Interviewer: Which surface of the target does the binder cover?

Designer: A largely hydrophobic patch of helices and neighbouring loops on an HPr family phosphocarrier protein from Aquibacillus. All the structures and outcomes here are computed, not measured.

Interviewer: The target's sequence is: MYIKEIRVNRFLNAQDIAALTNLASKYVSDITLESKHYKINVKSMLGLLSLVLDKGTEVSIIAKGDDDREAMLAISAFLEEES

The starting design, a 94-residue minibinder, is: MSEVDKLLMRLFNASSDEEAERALREIFEILKKRGEYLAFIRVQIAVVPERGELKDVIMELVNEAVANVKEEEKEDAERVKGRVERLIKKVEAQ

Computed backbone of the complex, before any changes:
């Protein structure tokens, strides 16, 4: 299991959220974004859109499963990529 | 991919206003049956920039959702509705 705190460093429109969901779906691991007020499955487009993830938002990424290290690297890189 | 996620993709990729409106209304009916009115309102923050032509339908459904949220969600629902309204005005000014 990997846990990492990150700051979202990009703007995320609907197409970016779809891309994030598709990226996460390539991994077997369970991937959760967690903050003080939210706990959302990254493989859920509805969930991600309902978070209203803004640039500068701090979240914890929790990856658990067989490919959790690879999943963590991919998801954190996506969200931390400056845009 | 969940049924709502498929409908969201249909909404964003719709080739006509009628197709987009049908997808939006189906999303609302599913979330309404699940009692997830606040989630419906929040999602409109992403929908308005992509489907500004649906502004009247969006506000019709947002107003119904606000009227039916749980008491503990009412303050958040009103706040997010206000954000949706401001976003609609911003899109209209372009």
């Amino acid at each position: 299991m990997y846990i990492k705190e990150i700051r979202v460093n990009r703007f995320l429109n609907a197409q970016d959220i779809a891309a994030l969901t598709n990226l996460a779906s390539k991994y077997v691991s369970d991937i959760t974004l967690e903050s003080k007020h939210y706990k959302i499955n990254v493989k859920s487009m509805l969930g991600l859109l309902s978070l209203v993830l803004d640039k500068g938002t701090e979240v914890s990424i929790i990856a658990k499963g067989d490919d959790d290290r690879e999943a963590m690297l991919a998801i954190s890189a996506f969200l931390e990529e400056e845009s | 991919m969940s049924e709502v996620d498929k409908l969201l993709m249909r909404l964003f990729n719709a080739s006509s206003d009628e197709e987009a409106e049908r997808a939006l209304r189906e999303i609302f009916e599913i979330l309404k049956k699940r009692g997830e009115y606040l989630a419906f309102i929040r999602v409109q923050i992403a929908v308005v920039p992509e489907r500004g032509e649906l502004k009247d339908v969006i506000m019709e459904l947002v107003n119904e959702a606000v009227a039916n949220v749980k008491e503990e969600e009412k303050e958040d629902a009103e706040r997010v509705k206000g954000r949706v309204e401001r976003l609609i005005k911003k899109v209209e000014a372009q």

Each change is made in the binder, on the running best. Is R83H harmful or helpful?

Designer: Harmful, the predictions say. Arg83, in binder helix 5, forms a salt bridge with target Asp54. Histidine makes no steady contact, probably because it is shorter and mostly uncharged. Arginine stays.

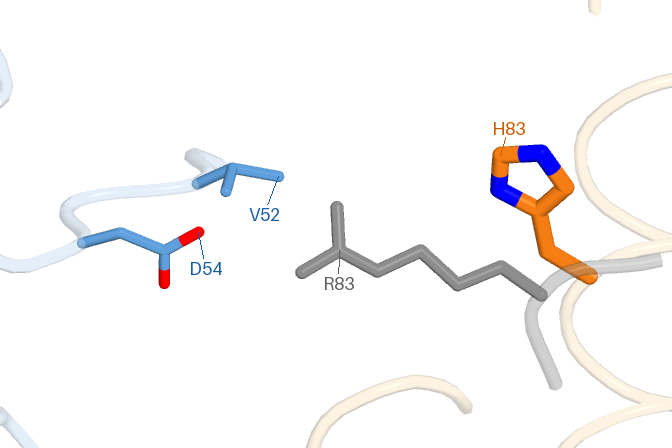
R83H near target Val52 and Asp54, with the old side chain gray, the new one orange and target residues blue. Throughout, dashed lines are the polar contacts of just the one model drawn; the discussion ignores those that don't recur across predictions.

Interviewer: Could you say whether D5K is favourable for binding?

Designer: No, it is predicted to be strongly unfavourable. Asp5, in binder helix 1, hydrogen-bonds to the backbone of target Met45 and Leu46. Lysine still touches Met45 but bonds to target Thr21 and Asn22 instead. A carboxylate can accept hydrogen bonds from backbone amides and lysine cannot, which may explain the loss.

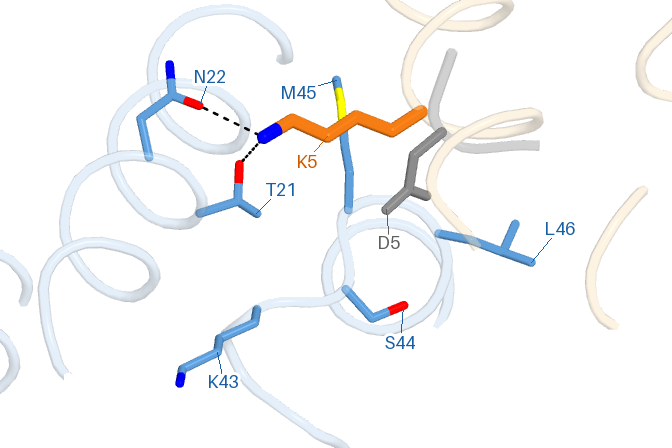
D5K with target Thr21, Asn22, Met45 and Leu46.

Interviewer: Rate E50V with R83S.

Designer: Most likely harmful, as modelled. Glu50, in binder helix 3, rests against target Ala14, which valine only grazes. Serine gives up the salt bridge to target Asp54. Either loss could be responsible.

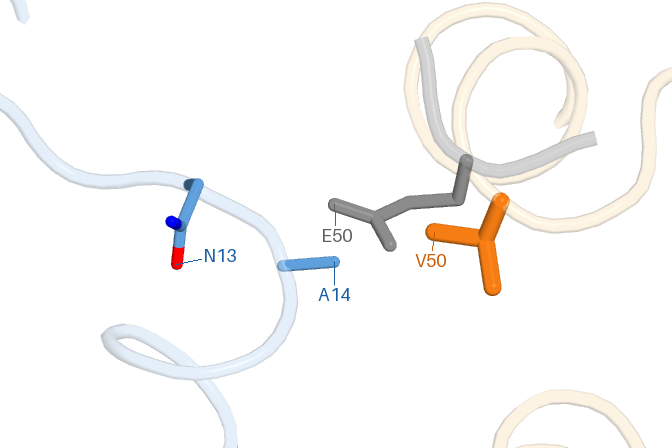
E50V with target Asn13 and Ala14.

Interviewer: Does E50W alone help or harm?

Designer: It does considerable harm in the prediction. Tryptophan keeps the contact with target Ala14 and adds Gln15, while binder Val43 loses target Ser50. These contacts don't explain so large a drop.

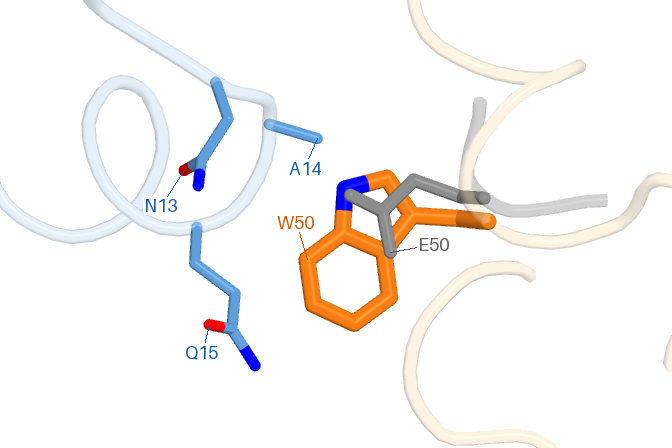
E50W with target Asn13, Ala14 and Gln15.

Interviewer: Is V4I with R83L favourable?

Designer: No, this mutant is computed to be far worse. In binder helix 1, isoleucine meets target Leu46 just as valine does. Leucine at 83 cannot pair with target Asp54, and binder Ile45 loses target Val52. The missing salt bridge is again a suspect, though the isoleucine may add to the cost.

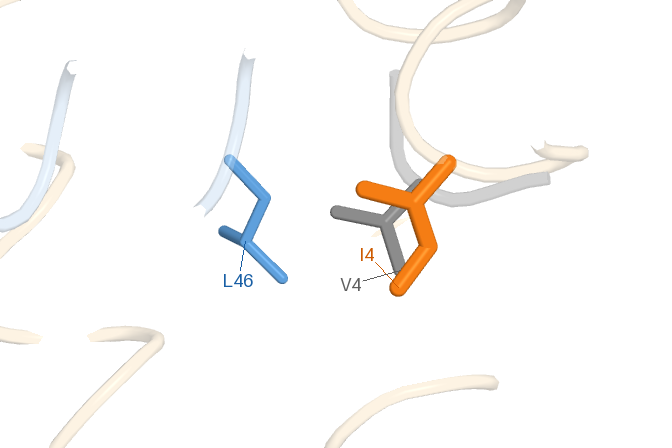
V4I with target Leu46.

Interviewer: How would you rate V4L with R42N?

Designer: Very harmful, going by the model. Leucine still reaches target Leu46, but asparagine in binder helix 3 scarcely meets target Ser50, where Arg42 lies. Binder Asp5 also loses its hydrogen bond to the Leu46 backbone. The two changes can't be judged separately.

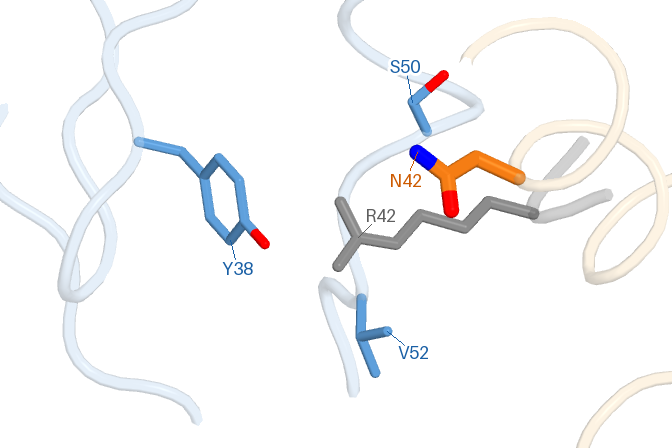
R42N with target Tyr38, Ser50 and Val52.

Interviewer: Is L8E with L31H harmful or helpful?

Designer: Severely harmful, by prediction. Binder Leu8, in helix 1, nestles against target Met45, Leu46 and Leu49, and binder Leu31, in helix 2, also covers Leu46. The mutant cannot be placed reliably on the target. Charged or polar groups presumably suit this greasy patch poorly.

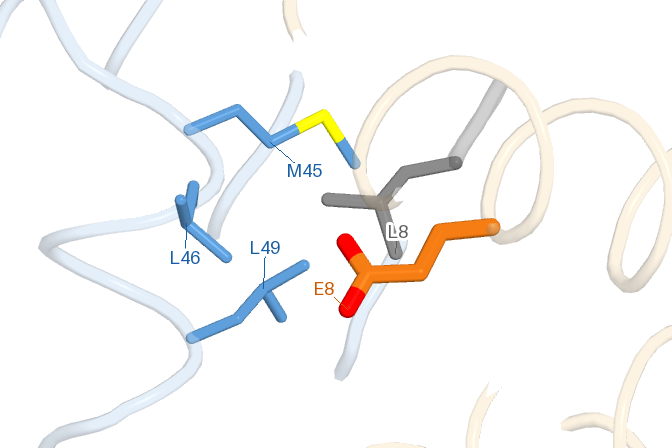
L8E with target Met45, Leu46 and Leu49.

Interviewer: Would D5W be a favourable change?

Designer: No, it is expected to be highly unfavourable, and the binder's placement becomes uncertain. Tryptophan is bulky and, like lysine, cannot accept the backbone hydrogen bonds available to aspartate. Both results suggest that binder Asp5 is an anchor.

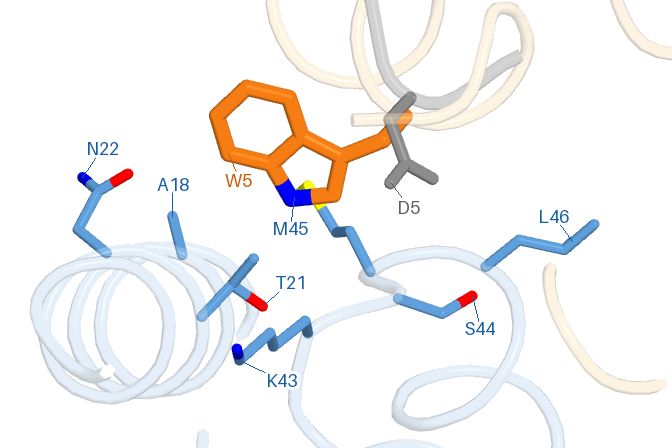
D5W laid onto the earlier design's pose, with target residues including Ser44, Met45 and Leu46.

Interviewer: Rate R42L with D76E.

Designer: Beneficial, according to the prediction. Leucine keeps the contact with target Ser50 and adds Val52, a natural hydrophobic partner. In binder helix 5, Asp76 has no steady contact, whereas glutamate, one methylene longer, hydrogen-bonds to target Tyr38. Either could supply the gain, and both enter the running best, which replaces the starting design.

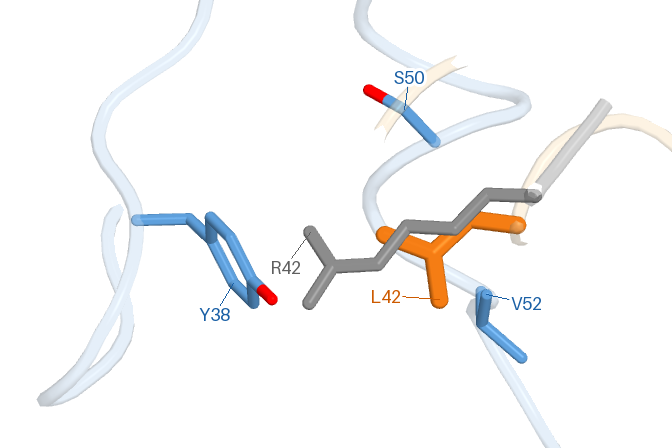
R42L with target Tyr38, Ser50 and Val52.

Interviewer: Is R34W with E76M helpful or harmful?

Designer: Very harmful, as computed. Position 34, in binder helix 2, only brushes target Leu46 with either side chain. Methionine at 76 skims target His37 and Tyr38 without the hydrogen bond, and binder Ile45 loses target Val52. That fits a useful role for glutamate, although tryptophan may share the blame.

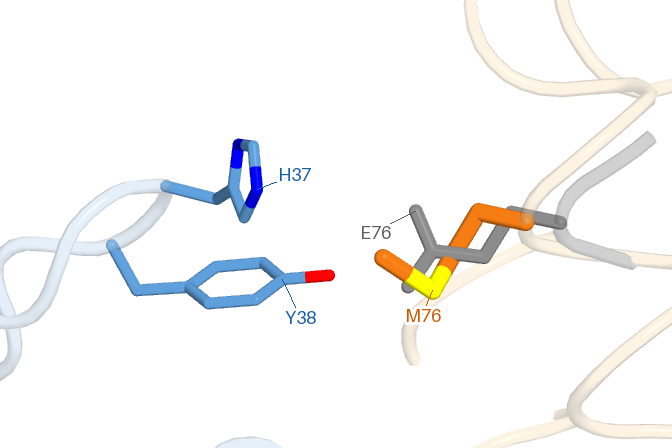
E76M with target His37 and Tyr38.

Interviewer: Could you say whether V43F favours binding?

Designer: No, predicted binding is much worse. Val43, in binder helix 3, sits against target Leu49 and Ser50, while phenylalanine contacts Leu46 instead. Binder Leu42 also loses target Val52, and binder Glu50 loses target Ala14. The ring may be too large for the helix to settle closely.

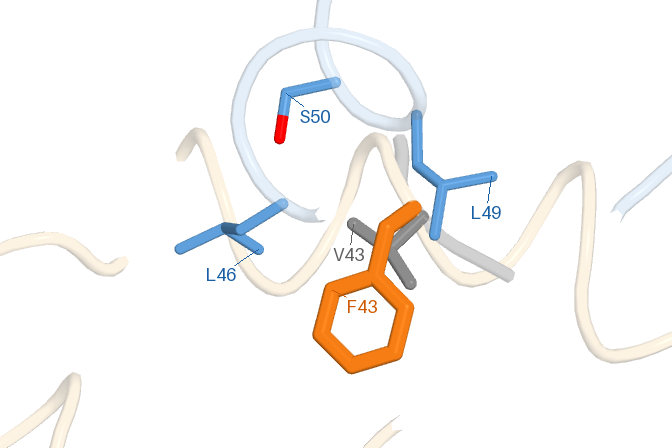
V43F with target Leu46, Leu49 and Ser50.

Interviewer: What is your rating of L42V?

Designer: Most likely harmful, on the prediction. Valine retains target Ser50 but not Val52, which also slips away from binder Ile45. Being hydrophobic seems insufficient here, and leucine's extra reach probably matters.

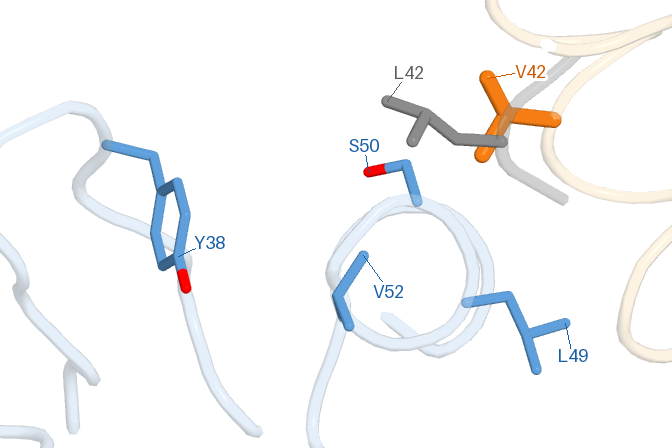
L42V with target Tyr38, Leu49, Ser50 and Val52.

Interviewer: Is V80A harmful or helpful?

Designer: Helpful, the model indicates. Neither valine nor alanine at this position in binder helix 5 touches the target steadily, so the contacts offer no explanation. Ala80 joins the running best.

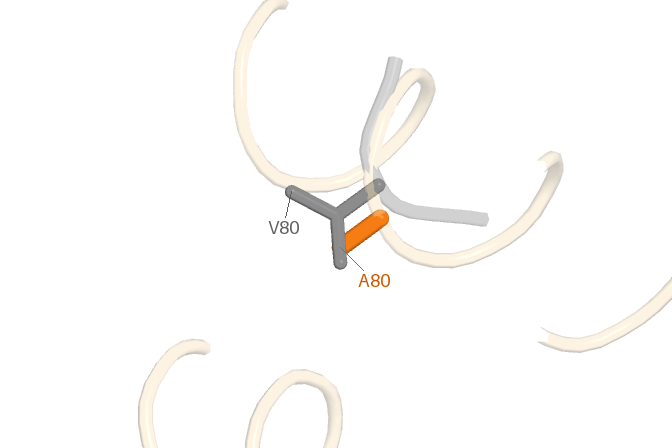
V80A, with no target residue close enough to be drawn.

Interviewer: Is A46T with E53D favourable?

Designer: Yes, it is predicted to be favourable. Ala46, in binder helix 3, hardly reaches target Ala14 and Leu49, while the larger threonine fits against both. Binder position 53 lies in a loop, without steady contact before or after. Filling a small gap is a plausible reason, but no mutant isolates it. Both changes are carried forward.

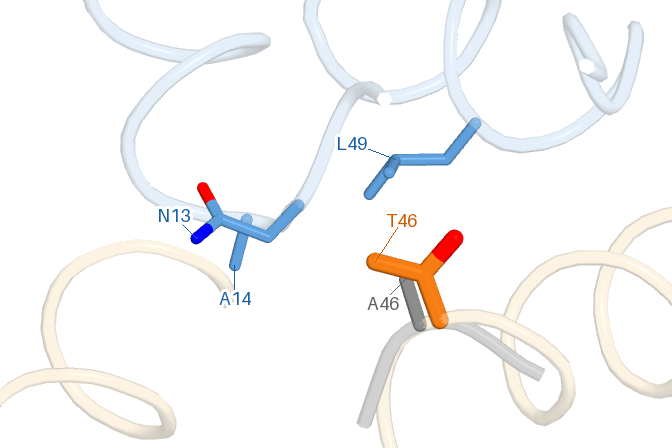
A46T with target Asn13, Ala14 and Leu49.

Interviewer: Rate V4F with L8S.

Designer: Highly harmful in the modelling, which finds no dependable arrangement for the complex. Serine removes the hydrophobic bulk that binder Leu8 sets against target Met45, Leu46 and Leu49. Phenylalanine might also crowd Leu46, which binder Val4 touches. Either could unseat the binder.

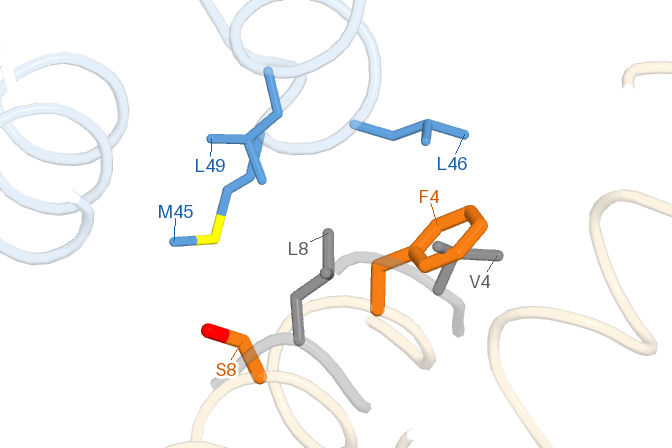
L8S and V4F laid onto the earlier design's pose, with target Met45, Leu46 and Leu49.

Interviewer: Does M9L with P49Q harm or help?

Designer: Neither, apparently: predicted binding is about the same. Met9, in binder helix 1, touches target Ala18 and Met45, and leucine keeps only Met45. Binder position 49, in helix 3, has no steady contact either way. Binder Val43 gains target Ser50 and binder Glu50 gains a hydrogen bond to the backbone of target Ala14, perhaps offsetting the loss. The running best stays as it is.

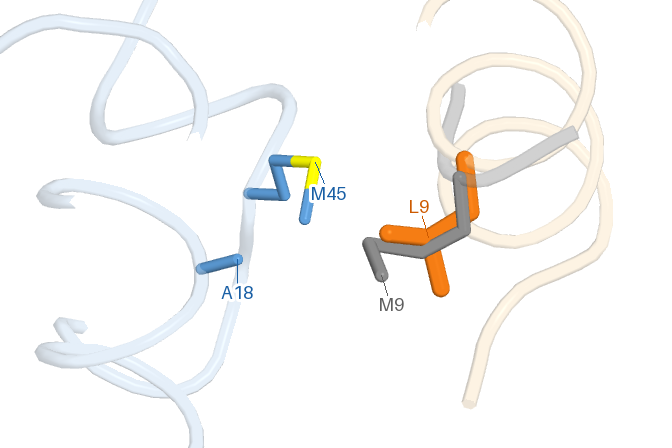
M9L with target Ala18 and Met45.

Interviewer: Which design comes out best overall?

Designer: The one carrying R42L, A46T, E53D, D76E and V80A. It is predicted to be far better than the start, with a confidently modelled interface. Its sequence is: MSEVDKLLMRLFNASSDEEAERALREIFEILKKRGEYLAFILVQITVVPERGDLKDVIMELVNEAVANVKEEEKEEAERAKGRVERLIKKVEAQ

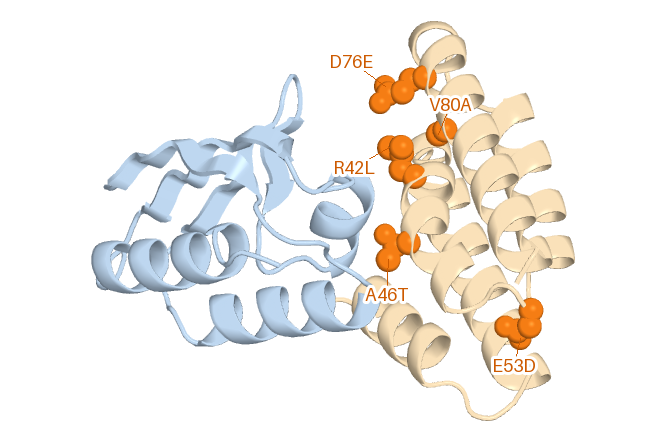
The whole final complex, with the target pale blue, the binder pale orange and side chains that differ from the start as orange spheres.

Interviewer: So what does this target want from a binder?

Designer: The predictions favour a hydrophobic centre with well-placed polar contacts around it. Binder Val4, Leu8, Met9, Phe12 and Leu31 together cover target Met45, Leu46 and Leu49. Along binder helix 3, moderate sizes are preferred: Leu42 and Ile45 against target Val52, a compact Val43 against target Leu49, and probably Thr46 against target Ala14 and Leu49.

Among the polar contacts, binder Asp5 bonds to the backbone of target Met45 and Leu46, and binder Arg83 pairs with target Asp54. Single changes support both. Binder Glu76 bonds to target Tyr38, though its support comes only from paired changes.

The predictions disfavour giving up those polar partners, shortening binder Leu42, or putting large aromatic rings at binder positions 5, 43 or 50. Judging by paired changes, polar or charged side chains at binder position 8 are also best avoided.